Scientist: How does a small helical binder grip a surface where greasy strand residues lie among charged and polar ones? It has to cover the former without burying the latter unpaired. Our target is the immunity protein Imm1 from Actinomycetes.

The target sequence is MSREPVLRATSESGDVILDPSEDALFMMFEDLEAGDSTYLIVESLTDATGQTYAQSARNDDGTYIVEYRDGRPDRHFGADAQDMRTAHSLIAGWACEIPGWREDVTWRPVSF

The starting minibinder, 76 residues long, is MPSKKVRKVVEEGLKIAKKRAEKFPEYLPIRNPHEFSLEMEPLMKNLSEEEKKEARKLLRKKIKKLKKEIKKALAQ

The predicted pose of the binder on its target:
Amino acid sequence: MSREPVLRATSESGDVILDPSEDALFMMFEDLEAGDSTYLIVESLTDATGQTYAQSARNDDGTYIVEYRDGRPDRHFGADAQDMRTAHSLIAGWACEIPGWREDVTWRPVSF
Amino acid sequence: MPSKKVRKVVEEGLKIAKKRAEKFPEYLPIRNPHEFSLEMEPLMKNLSEEEKKEARKLLRKKIKKLKKEIKKALAQ
Repeated sequence: MSREPVLRATSESGDVILDPSEDALFMMFEDLEAGDSTYLIVESLTDATGQTYAQSARNDDGTYIVEYRDGRPDRHFGADAQDMRTAHSLIAGWACEIPGWREDVTWRPVSF
Repeated sequence: MPSKKVRKVVEEGLKIAKKRAEKFPEYLPIRNPHEFSLEMEPLMKNLSEEEKKEARKLLRKKIKKLKKEIKKALAQ
């Protein structure tokens, strides 16, 4: 048995992928691009508070909202991605800890 | 034709979406999909996988209709 999963990706359509790869996340983004789902969420399962996650939603104009929460509700940030590739790069970067995702766009604080 | 169980879950889910849209109208489809997903979990738990698929499909359709209504209202 492998170690317990640390990430869970879910979509509006009900897909669930544990410990998603970059490629698995790309396939989830393809569903958004095709109009088969409108959002996806990747959450950290090691944060028992539920406050560590990233999410993306496709806008009608083909751009994407990309957001992440960094452990607390007041640490919630958002950016607009021009296309699916950019949105995927940011979500996969966050999820798989690939350097550059924080610096590649201007993140803005988001309040709820 | 969706079952009574499925229709009730969809009706409750739409109430949640409407409440969130009133608070945060700038985000479409739903403001903070993660929190919406968490609120839906207890409504969905007693549905079979086929019932869940049906409920998601119907709710998505109703949320799209809600989005159009909100956009029309904001344009006035």

Colleague: Every structure and every effect on binding here is a computer prediction, with nothing measured. Each design is compared with the parent sequence, meaning the best one so far.

Scientist: What does Arg60Tyr do, in the binder's third helix?

Colleague: It is expected to hurt badly. Arg60 forms a salt bridge with target Glu12, lies against Asp36 and Ser37, and hydrogen-bonds to the Gly35 backbone. Tyrosine gives no reliable pose, plausibly because these acidic loops favor a positive charge.

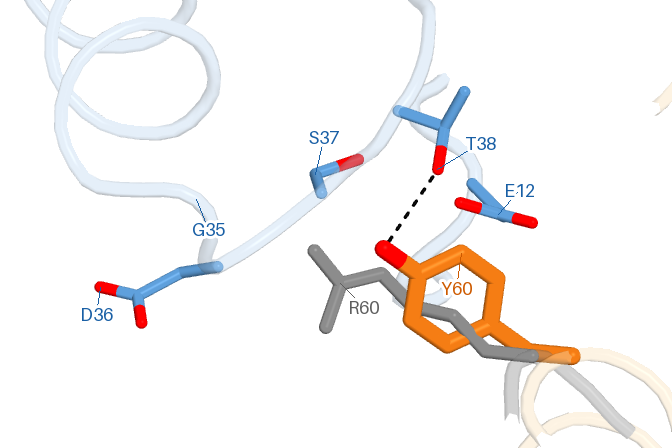
Arg60Tyr near Glu12 and Asp36, with the old side chain gray, the new one orange and target residues blue. Only one of the repeated predictions is pictured each time, with dashes for its possible hydrogen bonds; the text counts only contacts that most of the models share.

Scientist: And Asn32Trp with Arg60Leu?

Colleague: Predicted affinity falls sharply. Asn32, in the loop before the binder's second helix, hydrogen-bonds to target Tyr53 and Gln55 and touches Phe112. Bulky tryptophan may not fit there, and leucine cannot pair with Glu12. With no dependable pose, the blame can't be divided.

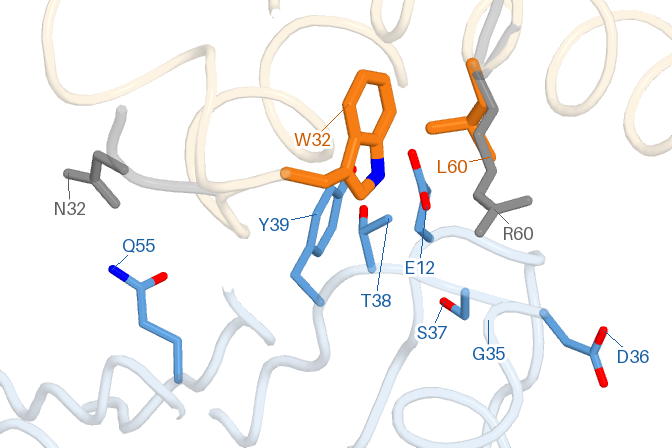
Asn32Trp and Arg60Leu overlaid on the parent's pose, near target Gln55 and Glu12.

Scientist: What about His34Tyr, in the second helix?

Colleague: It is predicted to be beneficial and becomes the parent sequence. Like histidine, tyrosine rests on target Ile41 and Tyr53 and keeps a backbone hydrogen bond with Gln55. It also hydrogen-bonds to Glu43, so longer reach may explain the gain. Binder Phe36 now meets target Tyr39, while binder Arg60 gains Thr38 and releases Gly35.

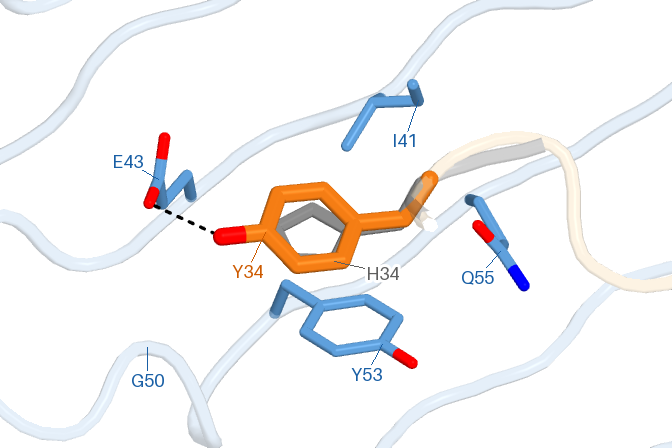
His34Tyr with target Ile41, Glu43 and Tyr53.

Scientist: How does Tyr27Met with Asn32His fare on that parent?

Colleague: It is predicted to bind far worse. Loop residue Tyr27 has no stable target contact here, which casts suspicion on disturbing Asn32's hydrogen bonds. The new pose is too uncertain to check that.

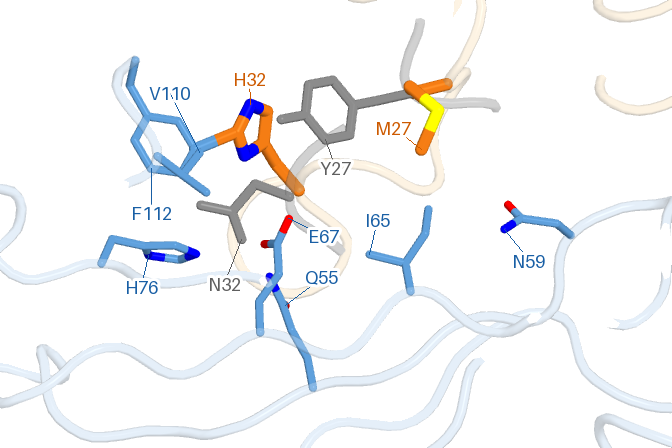
Tyr27Met and Asn32His near target Gln55, Ile65 and Phe112.

Scientist: Suppose Asn32His comes with Tyr27Arg instead?

Colleague: That is also strongly deleterious in the predictions. The binder shifts, and Arg27 only grazes target Ile65. His32 still touches Phe112 but loses the bonds to Tyr53 and Gln55, and binder Lys71 loses its salt bridge to target Asp60. Histidine may lack the amide's geometry, though it never appears alone.

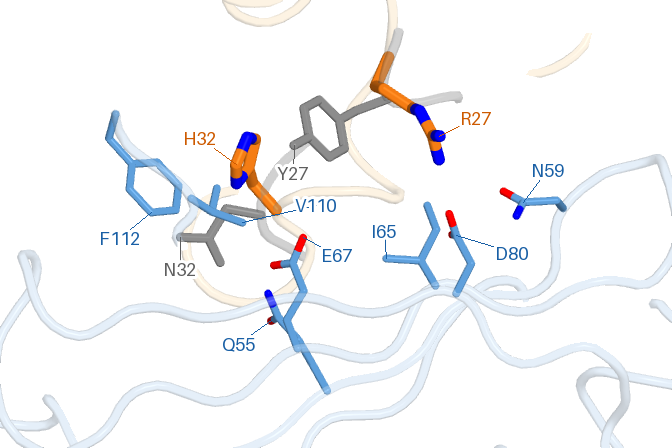
Tyr27Arg and Asn32His near target Gln55, Ile65 and Phe112.

Scientist: What happens with Phe24Met and Pro33Ala?

Colleague: Predicted affinity falls a long way. In the binder's loop, Met24 gives up phenylalanine's contact with target Phe112. Ala33, early in the second helix, still touches Tyr39 and Ile41 and makes a backbone hydrogen bond with Gln55, but neighboring Asn32 loses its own bond to Gln55. Either ring's removal could be responsible.

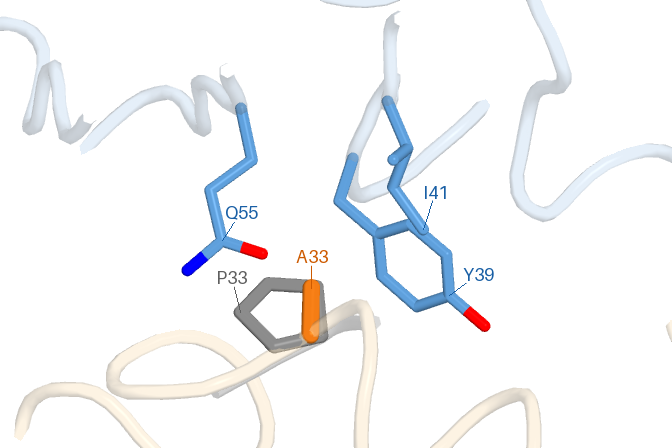
Pro33Ala with target Tyr39, Ile41 and Gln55.

Scientist: And two isoleucines, Pro33Ile and Tyr34Ile?

Colleague: The pair is expected to hurt severely, and no trustworthy pose emerges. Isoleucine cannot reproduce Tyr34's hydrogen bond to target Glu43, and adjacent branched side chains may sit awkwardly at the start of a helix.

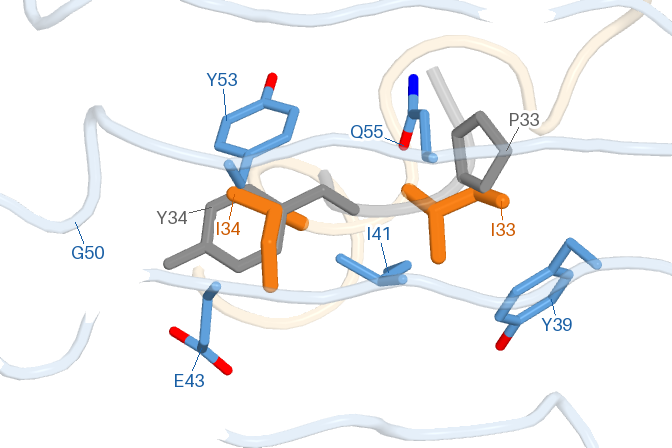
Pro33Ile and Tyr34Ile near target Tyr39, Ile41 and Glu43.

Scientist: What of Arg31Ala with Ser37Ala?

Colleague: This design is predicted to bind better, and both mutations enter the parent sequence. Ala31 keeps arginine's contact with target Phe112, while Ala37, like serine, just brushes Tyr39 and Ile41. Binder Tyr27 gains Phe112, Pro29 gains Thr38, and Tyr34 bonds to the Gly50 backbone, although Arg60 leaves Asp36. Trimming residue 31 may let the loop settle, or Ala37 may steady its helix.

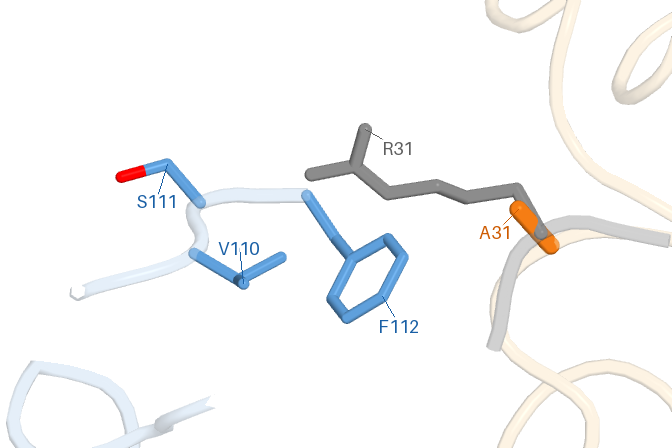
Arg31Ala beside target Ser111 and Phe112.

Scientist: What does Arg60Leu do alone?

Colleague: Predicted affinity falls steeply, with no credible pose. In this parent, Arg60 lies against target Thr38 and pairs with Glu12. A shorter, uncharged side chain apparently cannot stand in for it.

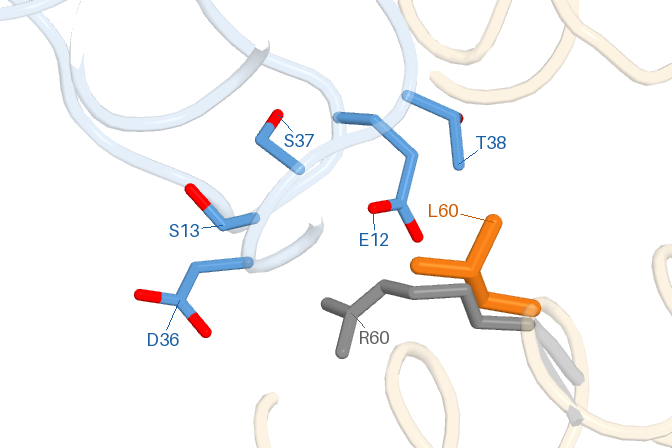
Arg60Leu overlaid on the parent's pose, near target Glu12 and Thr38.

Scientist: And Pro33His?

Colleague: It is predicted to be highly deleterious. Proline nestles against target Tyr39 and Gln55, whereas histidine leaves the binder's placement uncertain. Proline's compact ring and constrained backbone may both matter.

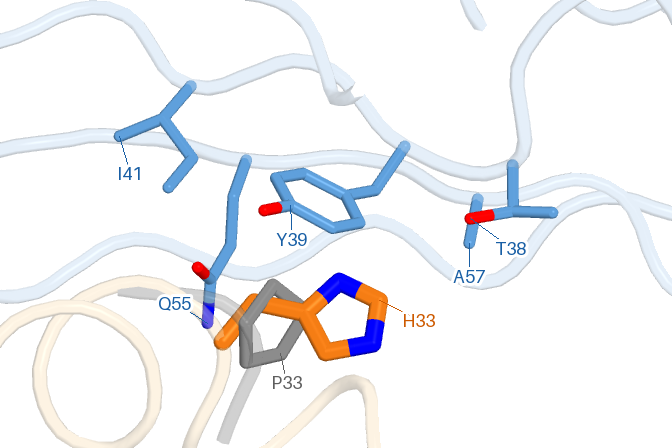
Pro33His near target Tyr39 and Gln55.

Scientist: How about Glu35Leu with Arg60Ile?

Colleague: That design is predicted to bind much worse and finds no convincing pose. It removes the charges that pair Glu35, in the binder's second helix, with target Arg69, and binder Arg60 with target Glu12. Losing Arg60 could suffice, so we learn little about Glu35.

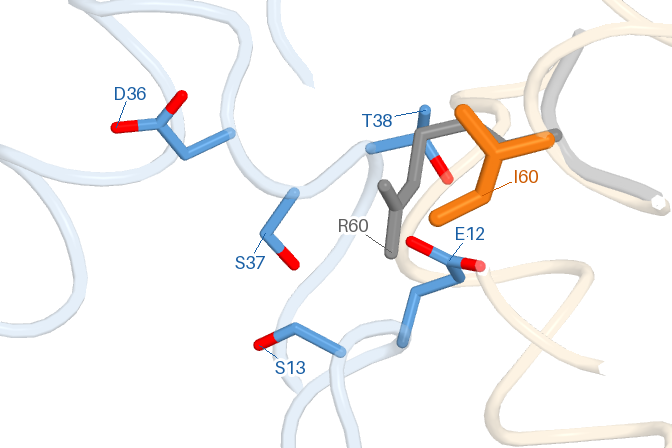
Arg60Ile overlaid on the parent's pose, near target Glu12 and Thr38.

Scientist: What about Pro33Gly with Tyr34Ile?

Colleague: Together they are expected to hurt greatly, and the pose is unresolved. Glycine offers target Tyr39 no side chain and may loosen the helix, while isoleucine lacks the hydroxyl that can reach the target's Gly50 backbone.

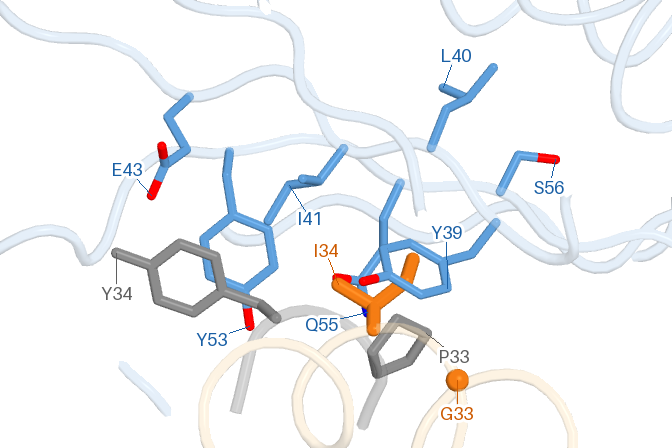
Pro33Gly and Tyr34Ile near target Tyr39, Ile41 and Tyr53.

Scientist: Does Leu28Met, in the loop, change anything?

Colleague: Predicted affinity falls markedly. Leucine only skims target Ala57, Asn59, Asp60 and Ile65, and methionine skims just Ile65, which hardly explains so large an effect. However, binder Pro29 loses Thr38 and Ala57, and Phe36 loses Tyr39, so leucine may help shape the loop.

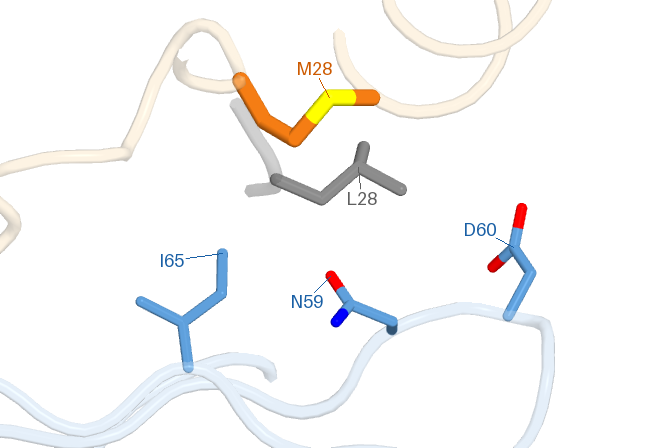
Leu28Met near target Asn59, Asp60 and Ile65.

Scientist: And Arg20Lys with Tyr34Arg?

Colleague: Predicted affinity rises, and both join the parent sequence. Arg34 preserves the contacts with target Ile41, Tyr53, Gly50 and Gln55 and adds a salt bridge to Glu43. Its long stem can cover nonpolar surface while its tip meets the acid. Residue 20, in the first helix, has no lasting target contact either way, so Arg34 is the likelier cause, though it isn't isolated.

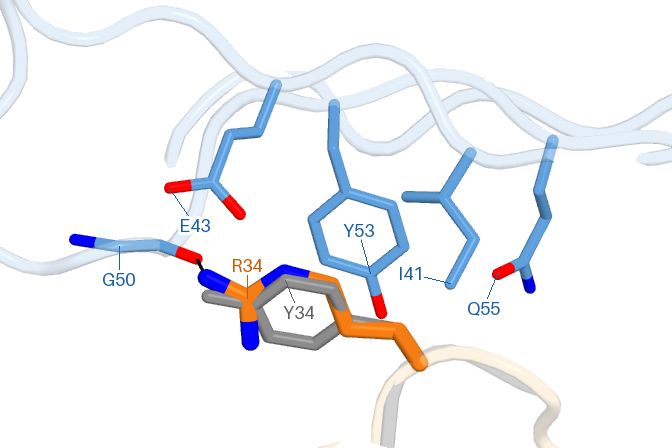
Tyr34Arg with target Ile41, Glu43, Gly50 and Tyr53.

Scientist: What follows from Arg34Gln with Ala37Lys?

Colleague: The result is predicted to bind far worse. Gln34 reduces the salt bridge with target Glu43 to a hydrogen bond and loses Gly50. Lys37 pairs with Glu43 instead and touches Thr10 and Ile41, but it approaches the target's positive Arg8. Binder Phe36 also loses Tyr39. Repulsion or crowding may outweigh the new pairing.

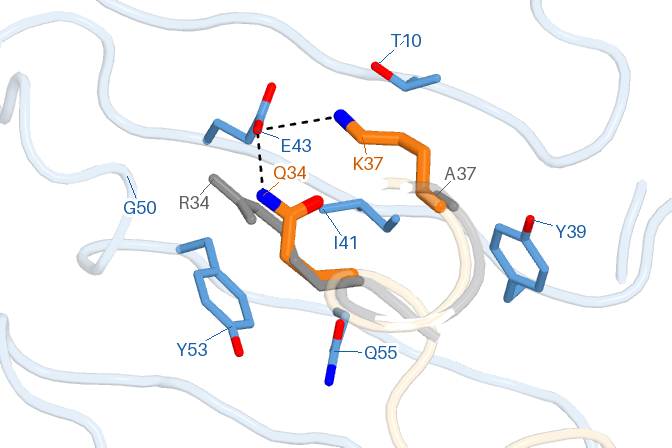
Arg34Gln and Ala37Lys near target Thr10, Ile41 and Glu43.

Scientist: And Arg56Leu with Arg60Asn, both in the third helix?

Colleague: They are expected to hurt considerably. Leu56 keeps target Ser13 but loses Gly14, and Asn60 touches Glu12 without a salt bridge. Farther away, binder Tyr27 loses its hold on Glu67 and Phe112. Shorter, neutral side chains seem to anchor this helix poorly.

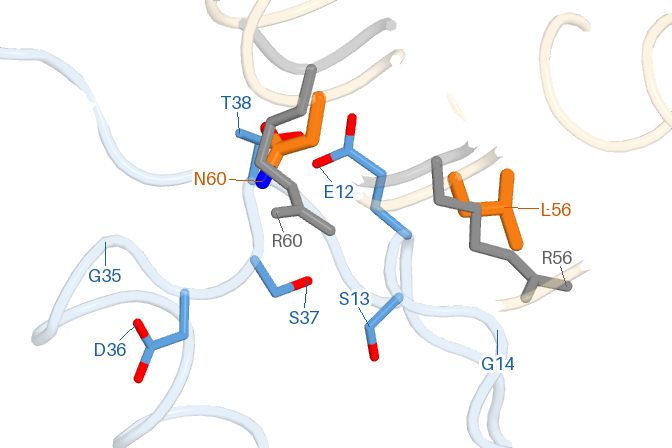
Arg56Leu and Arg60Asn near target Glu12, Ser13 and Gly14.

Scientist: What does Pro33Val do?

Colleague: It is predicted to be strongly deleterious. Valine keeps target Tyr39 and Gln55 and adds Ile41, so local contacts don't explain the loss. Binder Ile30 gains Gln55 and Ser56 while Tyr27 loses Glu67 and Phe112, suggesting that the loop rearranges without proline.

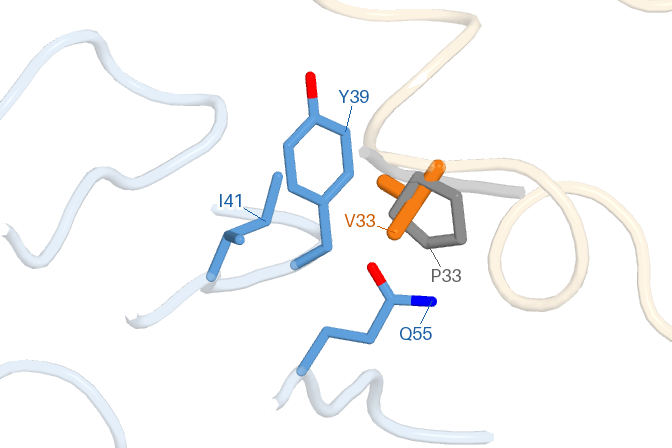
Pro33Val with target Tyr39, Ile41 and Gln55.

Scientist: How about swapping charges with Glu35Arg and Arg60Glu?

Colleague: Predicted affinity falls drastically, and the pose is unreliable. In the parent's arrangement, Glu60 would face target Glu12, and Arg35 would be near target Arg69, which Glu35 now only grazes. Both could repel.

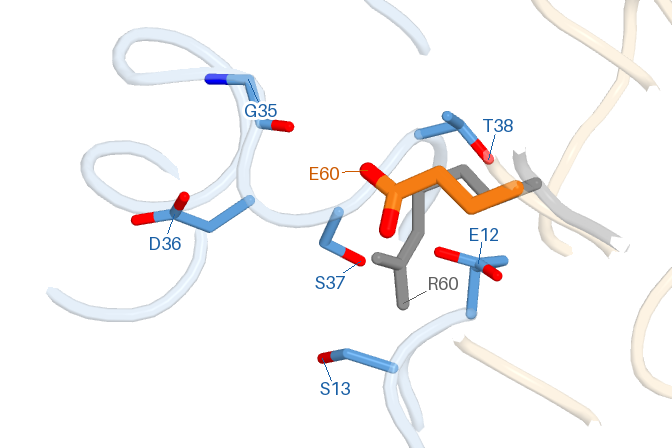
Arg60Glu overlaid on the parent's pose, near target Glu12 and Asp36.

Scientist: And Phe24Val with Tyr27Trp?

Colleague: This design is predicted to bind worse. Val24 no longer reaches target Phe112. Trp27 keeps Ile65 but loses tyrosine's contact with Phe112 and hydrogen bond to Glu67, and binder Pro29 leaves Thr38 and Ala57. Uncovering Phe112 is a plausible cost.

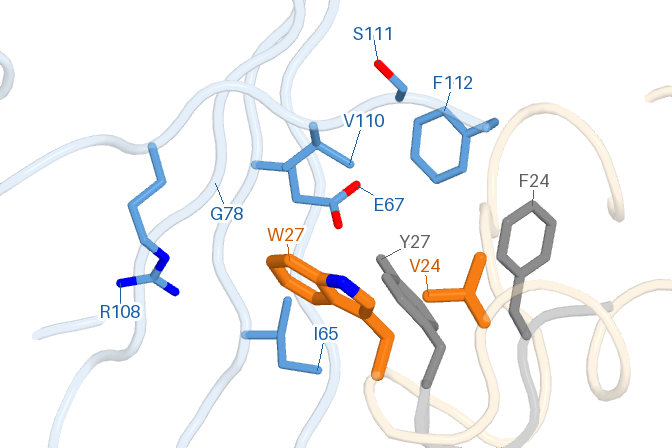
Phe24Val and Tyr27Trp near target Ile65, Glu67 and Phe112.

Scientist: Which design is best overall?

Colleague: The one carrying Arg20Lys, Arg31Ala, His34Arg and Ser37Ala. It is predicted to bind far better than the start, with a confidently modelled interface.

Its sequence is MPSKKVRKVVEEGLKIAKKKAEKFPEYLPIANPREFALEMEPLMKNLSEEEKKEARKLLRKKIKKLKKEIKKALAQ

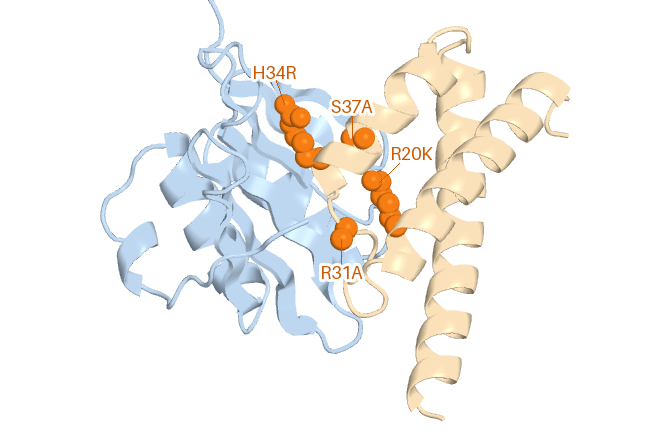
The final complex, with the target pale blue, the binder pale orange and side chains that differ from the start as orange spheres.

Scientist: So what does this target want from a binder?

Colleague: The predictions favor arginine at binder position 60, facing target Glu12, and a long, polar-tipped residue at 34, preferably arginine, that crosses Ile41 and Tyr53 to reach Glu43. Between the first two helices, they favor Leu28 and Pro33, apparently for shape, and Asn32 for hydrogen bonds to target Tyr53 and Gln55. Binder Phe24 and Tyr27 cover target Phe112, while binder Arg56 and Lys71 meet target Ser13 and Asp60. Alanine suits 31 and 37, though the evidence there, as for Phe24, Tyr27, Asn32 and Arg56, comes from paired mutations.

They disfavor neutral or acidic replacements at 60, substitutes for Pro33, and probably a positive charge at 37 near target Arg8. Even a conservative change that adds a contact can lower predicted affinity if it appears to unseat the binder's loop.